Student: The target is the twitching motility protein PilT from Salinisphaera: MIIVDTNVIVAGLITHNPAAPTARLLDAVVSGQVRPLLSAALLDEYRAALLRPKIRKLHGLGEAQIDELLARIVHHAMWREPAASGSSAPDKGDNHLWDMLYAEPAATLVTGDLRLLDTPPFEARVVRVQDYDPDPH

The starting nanobody, numbered sequentially like the target, is: EVQLVESGGGVVQPGGSLRLSCAASGSIFSERYPAWYRQAPGKQRELVALIKPSGSIDSADSVKGRFTISRVNAKDTVYLQMNSLRPEDTALYYCYMLNIGTRRIEHYWGQGTLVTVSS

The predicted pose of the binder on its target:
Amino acid sequence: MIIVDTNVIVAGLITHNPAAPTARLLDAVVSGQVRPLLSAALLDEYRAALLRPKIRKLHGLGEAQIDELLARIVHHAMWREPAASGSSAPDKGDNHLWDMLYAEPAATLVTGDLRLLDTPPFEARVVRVQDYDPDPH
Amino acid sequence: EVQLVESGGGVVQPGGSLRLSCAASGSIFSERYPAWYRQAPGKQRELVALIKPSGSIDSADSVKGRFTISRVNAKDTVYLQMNSLRPEDTALYYCYMLNIGTRRIEHYWGQGTLVTVSS
């Protein structure tokens, strides 16, 4: 089970290298080869980040195309709405990720955020995308 | 705009069954993600079950094997069949719909229907 942080989704969409680990993970999540955990909070965060003006300039997609992309991710995802865990992430805006890890302790959070990588809650797996490549070949 | 109206709540004995219905107005379900949530007094709202356009279902572990979400797209209706009910299933049950539209992600909630399981 995997939780994909927003920065990984953004990096996967804006990269010019289709073989990059972020691009391959995004492709796997969109195709259903990898089924991530997803919540309303995380989905809303994906959309907000992908539609920021600077990010839109990098990927060149409109709102309808982004919503279609997100619909494909939701279609394959395992939907979860964790209860508040009482634990605080390094940024309060990321508390929902900690809540998800407490609700699904076997899950791995994939993120590029060094603060999350340095301070995982309890014994949670928090890794960089290159350490979780879904294509072992 | 989507409006969700729940029905079918009531009082039932432990071990009994109940079927909740949620009628949606103003849209069709085919590209949407209806769900049931519940909230007991003093507790946080929790997901009971969500059904996807493919028919794939996500359910809480606490209700797995006892509760079944289903939908009939031709009627814009989603159901929750609740079997083997327990006192801890007593809660206000909410219909929910996730819509991923062309302008924003939309979250719709019903008003709730009360389920009481008591001897």

Tutor: All structures and binding outcomes here are predicted, not measured.

Student: The first step is K52R, R103D and I105L. The binder's Lys52 hydrogen-bonds to the backbone of PilT's His75 and Ala77, while its Arg103 and Ile105 meet PilT's Arg47. Does this variant hold on more tightly?

Tutor: Seemingly not; its predicted grip loosens. No reliable pose emerges, so the cause is unclear.

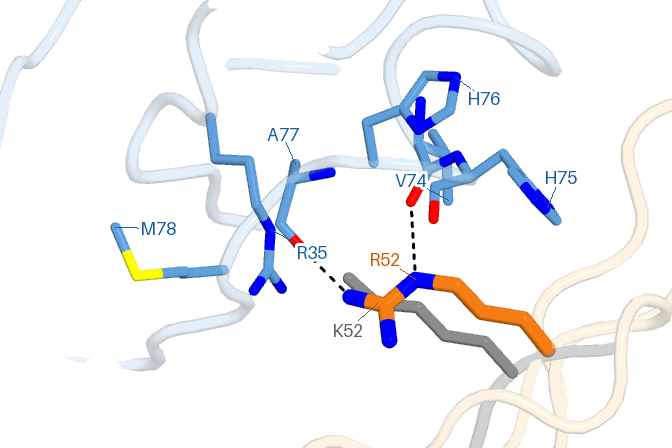
K52R near PilT's Arg35 and His75, with the old side chain gray, the new orange and target residues blue. These views use one predicted model apiece and draw its polar contacts as dashes; some don't hold up in repeat predictions, and the text doesn't count them.

Student: The binder's Leu50 and Asp58 rest against PilT's Trp79, Asp58 also pairs with PilT's Arg80, and Arg104 grazes the target. Would L50V, D58S and R104K tighten or loosen the grip?

Tutor: Loosen it greatly, by prediction. The smaller side chains may leave Trp79's large ring poorly covered.

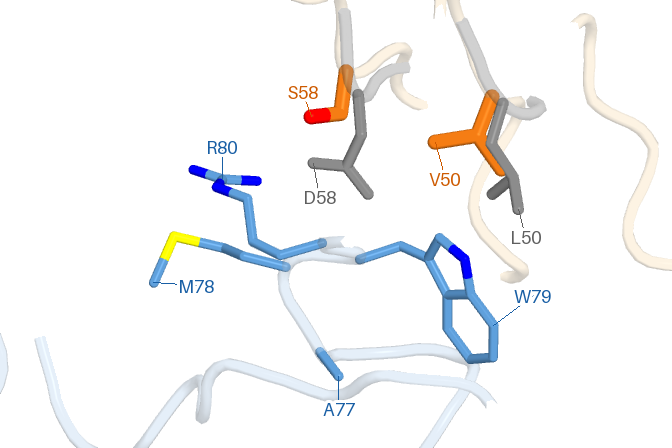
D58S and L50V, overlaid on the earlier pose, near PilT's Trp79 and Arg80.

Student: Should I prioritize K52S, I100Y and T102H? Lys52 bonds to target backbone, Ile100 lies against PilT's Asp67, Ala71 and Val74, and Thr102 makes scant contact.

Tutor: No; predicted binding falls sharply. Serine may not reach that backbone, and tyrosine may crowd the target helix.

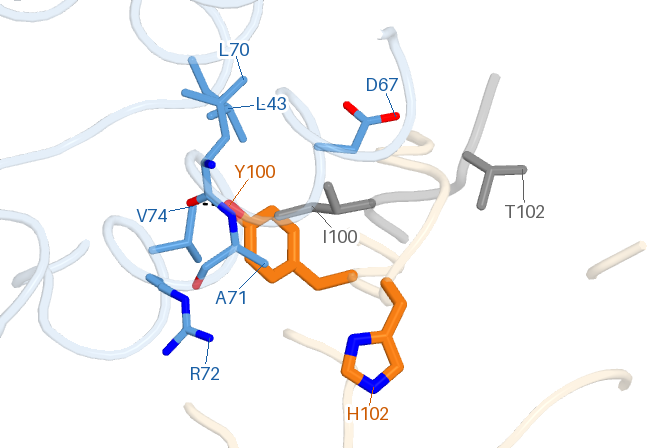
I100Y and T102H near PilT's Asp67, Ala71 and Val74.

Student: Leu98 contacts PilT's Leu43 and Trp79, Ile100 meets that helix, and Gly101 skims it. Does a variant with L98I, I100V and G101R bind less or more avidly?

Tutor: Far less avidly, as modelled. The nonpolar patch may demand exact shapes, or arginine may not fit.

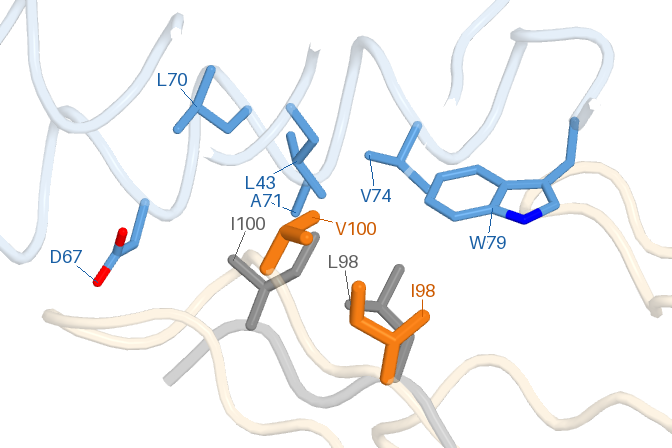
I100V and L98I, overlaid on the earlier pose, near PilT's Leu43, Val74 and Trp79.

Student: In the binder's CDR3 loop, Arg103's backbone bonds to PilT's Arg47, while Thr102 and Arg104 hardly engage. Suppose T102G, R103G and R104G are present. Is the binder poorer?

Tutor: No, it is predicted to be far better, and becomes the current lead. The glycines make little contact and the binder's Asp58 loses its salt bridge, so contacts don't explain the gain. Perhaps the loop relaxes, or less positive charge near Arg47 helps.

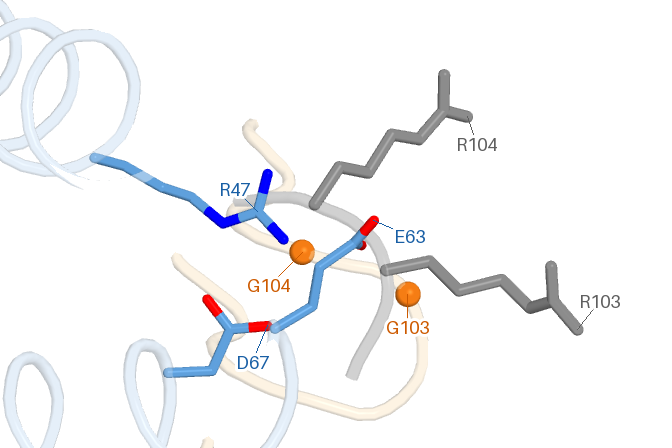
R103G and R104G near PilT's Arg47, Glu63 and Asp67.

Student: Is binding enhanced by adding Y33F, D58N and I105T? Tyr33 bonds to the backbone of PilT's Ala71, Asp58 to that of its Trp79, and Ile105 leans on its Leu43 and Arg47.

Tutor: No, computed binding is diminished. Phe33, lacking the hydroxyl, loses its bond but touches PilT's Val74 and His75. Asn58 and Thr105 keep the old contacts, while the binder's Lys52 loses a bond to Val74's backbone. No single substitution can be blamed.

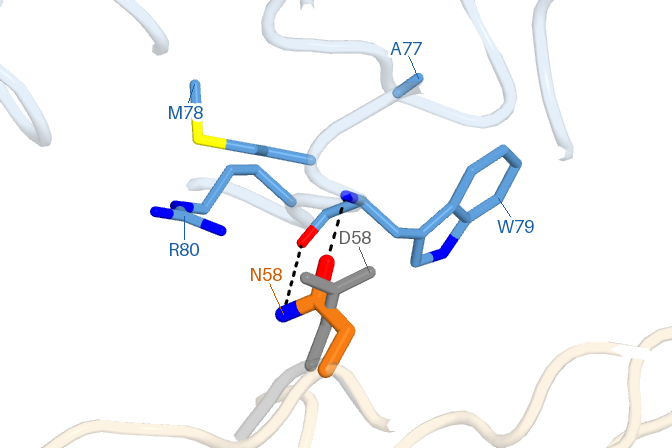
D58N near PilT's Met78, Trp79 and Arg80.

Student: Leu50 covers PilT's Trp79, while Ser54 and Gly101 brush its His75 and Asp67, respectively. With L50V, S54Y and G101Q, does the binder hold on more tightly?

Tutor: Seemingly not; the modelled grip is much looser. Valine may again be too short, though added bulk elsewhere could also hurt.

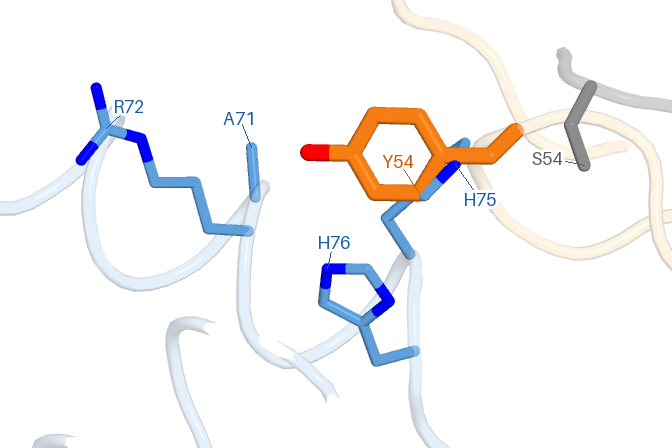
S54Y, overlaid on the earlier pose, near PilT's His75.

Student: Would S54Q, D58V and Y96M tighten or loosen the grip? Ser54 and Tyr96 only skim the target, while Asp58 lies along PilT's Met78 and Trp79.

Tutor: A severe loosening is expected. Valine's side chain cannot hydrogen-bond to Trp79's backbone, which plausibly contributes.

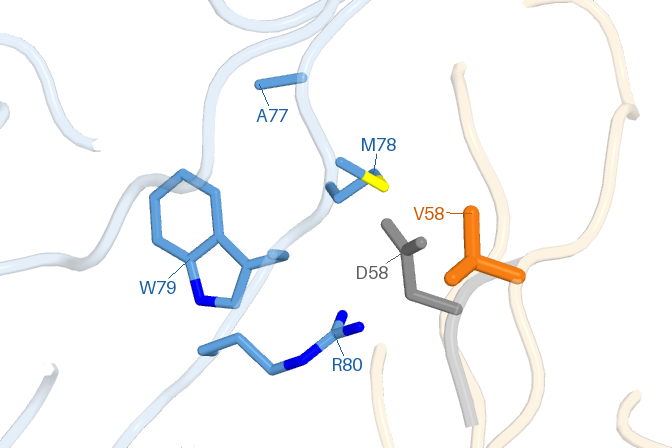
D58V near PilT's Met78 and Trp79.

Student: Lys52 and Asp58 both bond to target backbone, and Gly104 barely reaches PilT. Should I prioritize K52Q, D58S and G104D?

Tutor: No, deprioritize them; predicted binding drops steeply. Shortening both backbone-binding side chains may release the target loop.

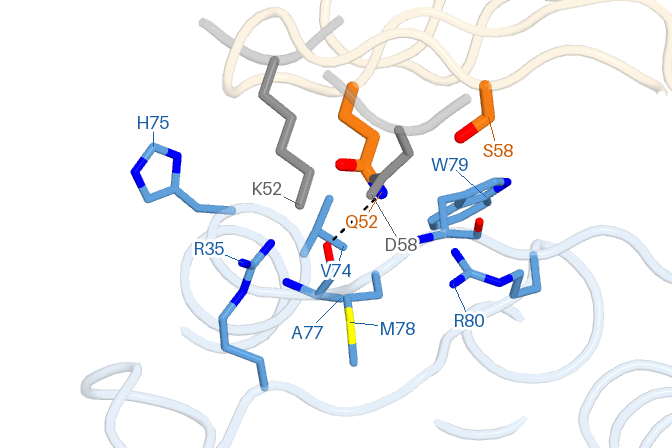
K52Q and D58S near PilT's His75, Ala77 and Trp79.

Student: Glu31 and Ser54 graze the target, and Leu98 sits against PilT's Leu43 and Trp79. With E31I, S54R and L98I, is binding less or more avid than the current lead's?

Tutor: Much less avid, by prediction. L98I appears in another loss, hinting that branching near the backbone fits poorly, but it is not isolated.

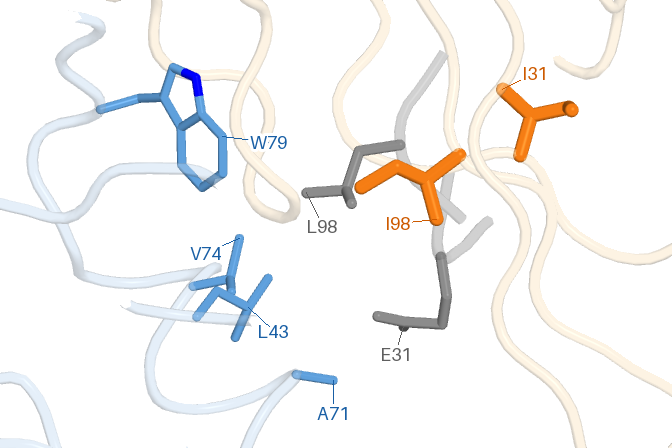
L98I and E31I, overlaid on the earlier pose, near PilT's Leu43, Ala71 and Trp79.

Student: Suppose L50M, S54N and I100L are present, where the old residues meet PilT's Trp79, His75 and the Asp67 helix, respectively. Is the binder poorer?

Tutor: Yes, poorer in the model. Met50 keeps the Trp79 contact and Asn54 gains a hydrogen bond to His75, but Leu100 no longer touches Asp67. The new bond may not repay a worse fit.

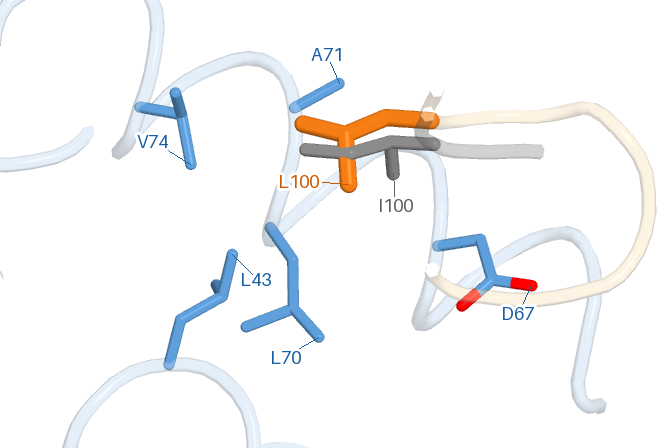
I100L near PilT's Asp67, Ala71 and Val74.

Student: Is binding enhanced by Y33F, G104R and I105T? Tyr33 meets PilT's Ala71 and Val74, Gly104 brushes its Arg47 and Asp67, and Ile105 contacts its Leu43 and Arg47.

Tutor: Yes, predicted binding is enhanced, making this the current lead. Thr105 hydrogen-bonds to Arg47 and Asp67, and the binder's backbone bonds to Asp67 through Arg104 and to Arg47 through Gly103. This polar network probably suits the charged patch. Y33F and I105T lose ground alongside D58N, so keeping Asp58, restoring Arg104 or both seem to matter.

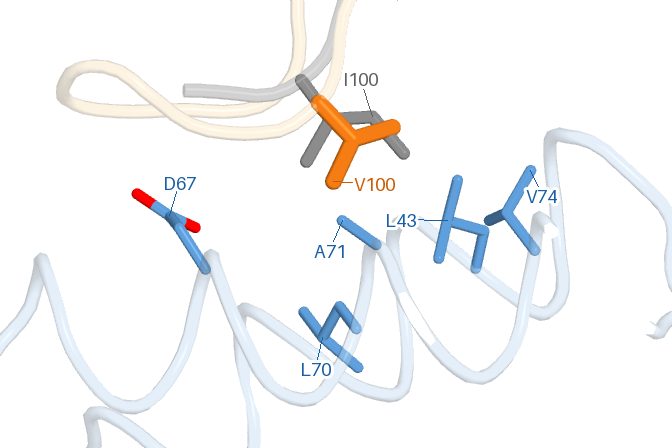
I100V near PilT's Ala71 and Val74.

Student: That comparison aside, the same glycine-rich parent also receives L50I, S54R and I100V, at the positions meeting PilT's Trp79, His75 and the Asp67 helix. In sequence, this step comes just before the Y33F, G104R and I105T step. Does it hold on more tightly than that parent?

Tutor: Seemingly not; its predicted grip loosens greatly, with no dependable pose. Reshaped nonpolar side chains or the bulky arginine may spoil the fit. Only Y33F, G104R and I105T are carried forward.

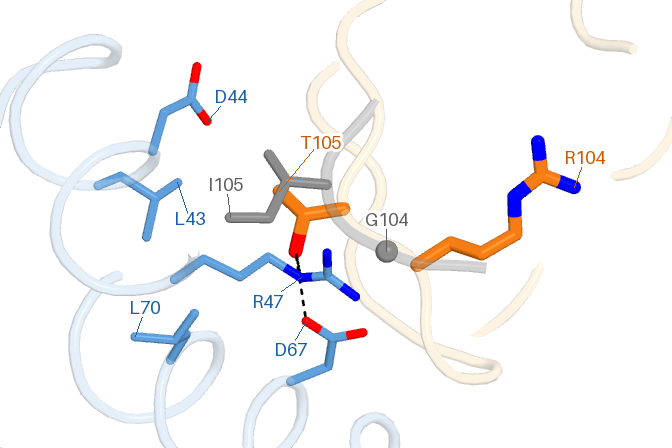
I105T and G104R near PilT's Arg47 and Asp67.

Student: Glu31 now rests on PilT's Ala71, Lys52 bonds to the backbone of its Val74, His75 and Ala77, and Pro53 grazes His75. Would E31T, K52V and P53T tighten or loosen the grip?

Tutor: Loosen it drastically, as computed. Valine has no amine to offer those backbone carbonyls, a likely cost.

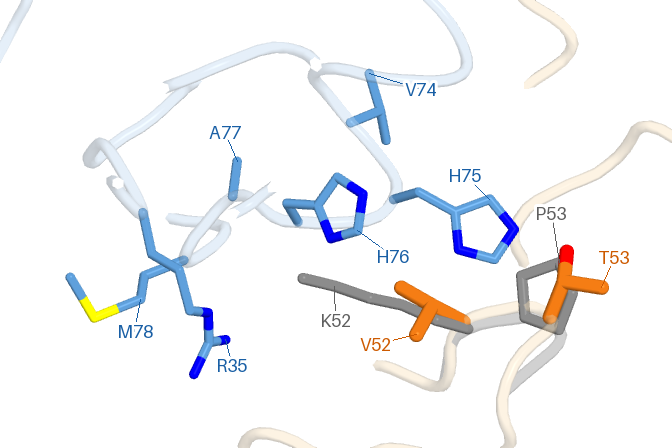
K52V and P53T, overlaid on the earlier pose, near PilT's Val74, His75 and Ala77.

Student: Should I prioritize E31H, S54D and D58N? Glu31 touches PilT's Ala71, Ser54 skims its His75, and Asp58 holds its Trp79 backbone.

Tutor: No; expected binding falls a long way. Asparagine can keep that bond, as seen earlier, so the reason is uncertain.

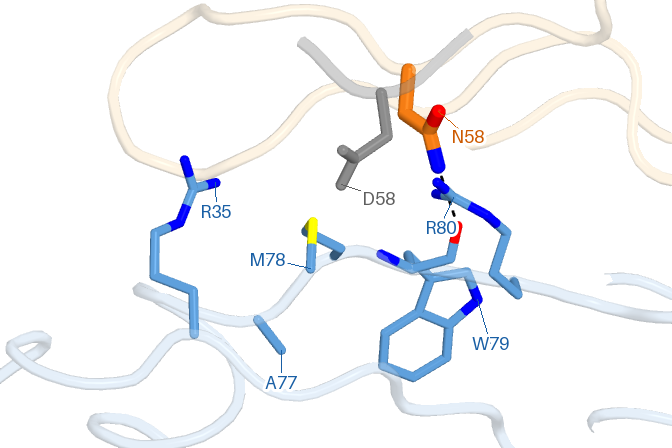
D58N near PilT's Arg35, Trp79 and Arg80.

Student: With E31H, P53D and E106D, is binding less or more avid? Glu31 contacts PilT's Ala71, Pro53 brushes its His75, and Glu106 has no lasting target partner.

Tutor: More avid, by prediction, so this becomes the current lead. His31 stays against Ala71 and hydrogen-bonds to PilT's Glu68, which glutamate may have repelled. Neither new aspartate steadily contacts the target. The binder's Gly102 takes over the backbone bond to PilT's Asp67, while Arg104 switches to PilT's Arg47. The credit belongs to the set.

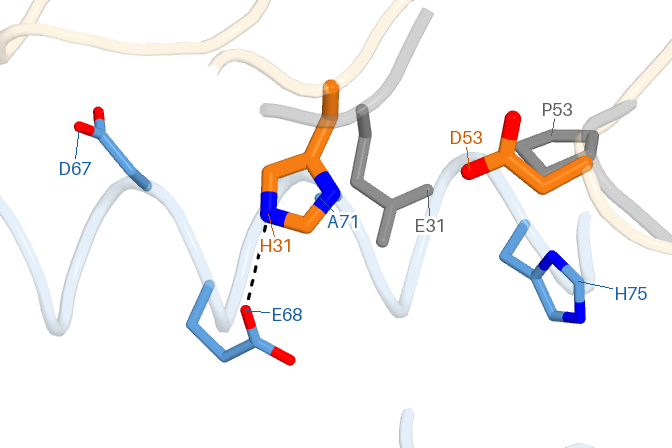
E31H and P53D near PilT's Glu68, Ala71 and His75.

Student: Asp58 and Leu98 touch PilT's Trp79, and Ile100 lies across its Leu70, Ala71 and Val74. Suppose D58Q, L98D and I100N are present. Is the binder poorer?

Tutor: Yes, far poorer in the prediction. Burying charged or polar groups against this oily surface is probably costly.

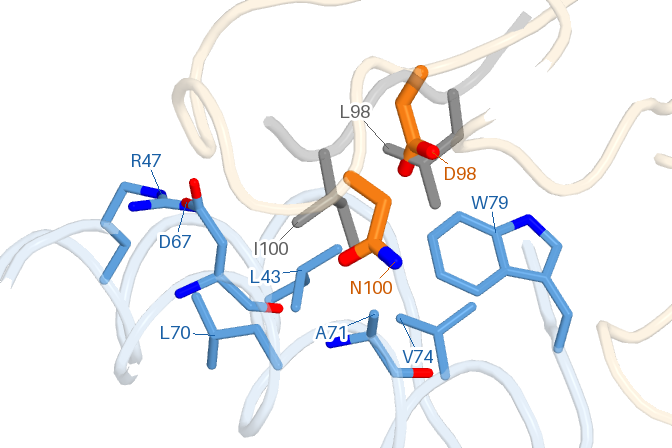
I100N and L98D, overlaid on the earlier pose, near PilT's Leu43, Val74 and Trp79.

Student: Which design is best overall?

Tutor: The one carrying E31H, Y33F, P53D, T102G, R103G, I105T and E106D. Its interface is confidently modelled, and it is predicted to bind far better than the start: EVQLVESGGGVVQPGGSLRLSCAASGSIFSHRFPAWYRQAPGKQRELVALIKDSGSIDSADSVKGRFTISRVNAKDTVYLQMNSLRPEDTALYYCYMLNIGGGRTDHYWGQGTLVTVSS

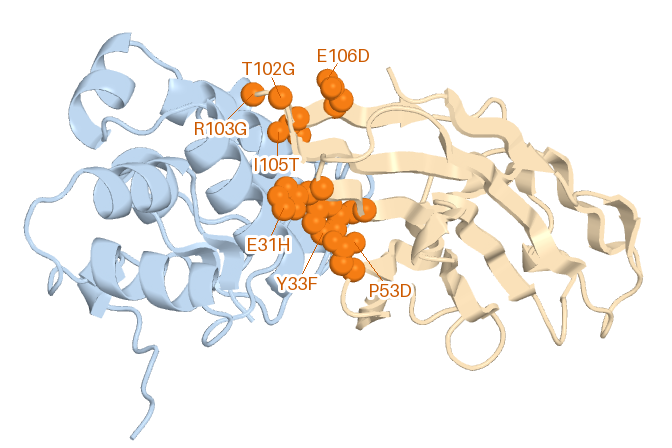
The final complex, with PilT pale blue, the binder pale orange and side chains that differ from the start as orange spheres.

Student: What does this target want from a binder?

Tutor: The predictions favor nonpolar cover for PilT's Trp79, Leu43 and Val74, supplied by the binder's Phe33, Leu47, Leu50, Leu98 and Ile100. They also favor keeping the binder's Lys52 and Asp58 to hydrogen-bond with target backbone. Its Tyr37, Gln44 and His107 add further bonds, though no step varies them.

The gains come with glycines at binder positions 102 and 103 and a small polar Thr105 facing PilT's Arg47 and Asp67, and with a hydrogen-bonding His31 beside PilT's Glu68. The predictions disfavor every variant that alters binder position 50, 52, 54, 58, 98 or 100, even conservatively, although grouped substitutions leave each position's share uncertain.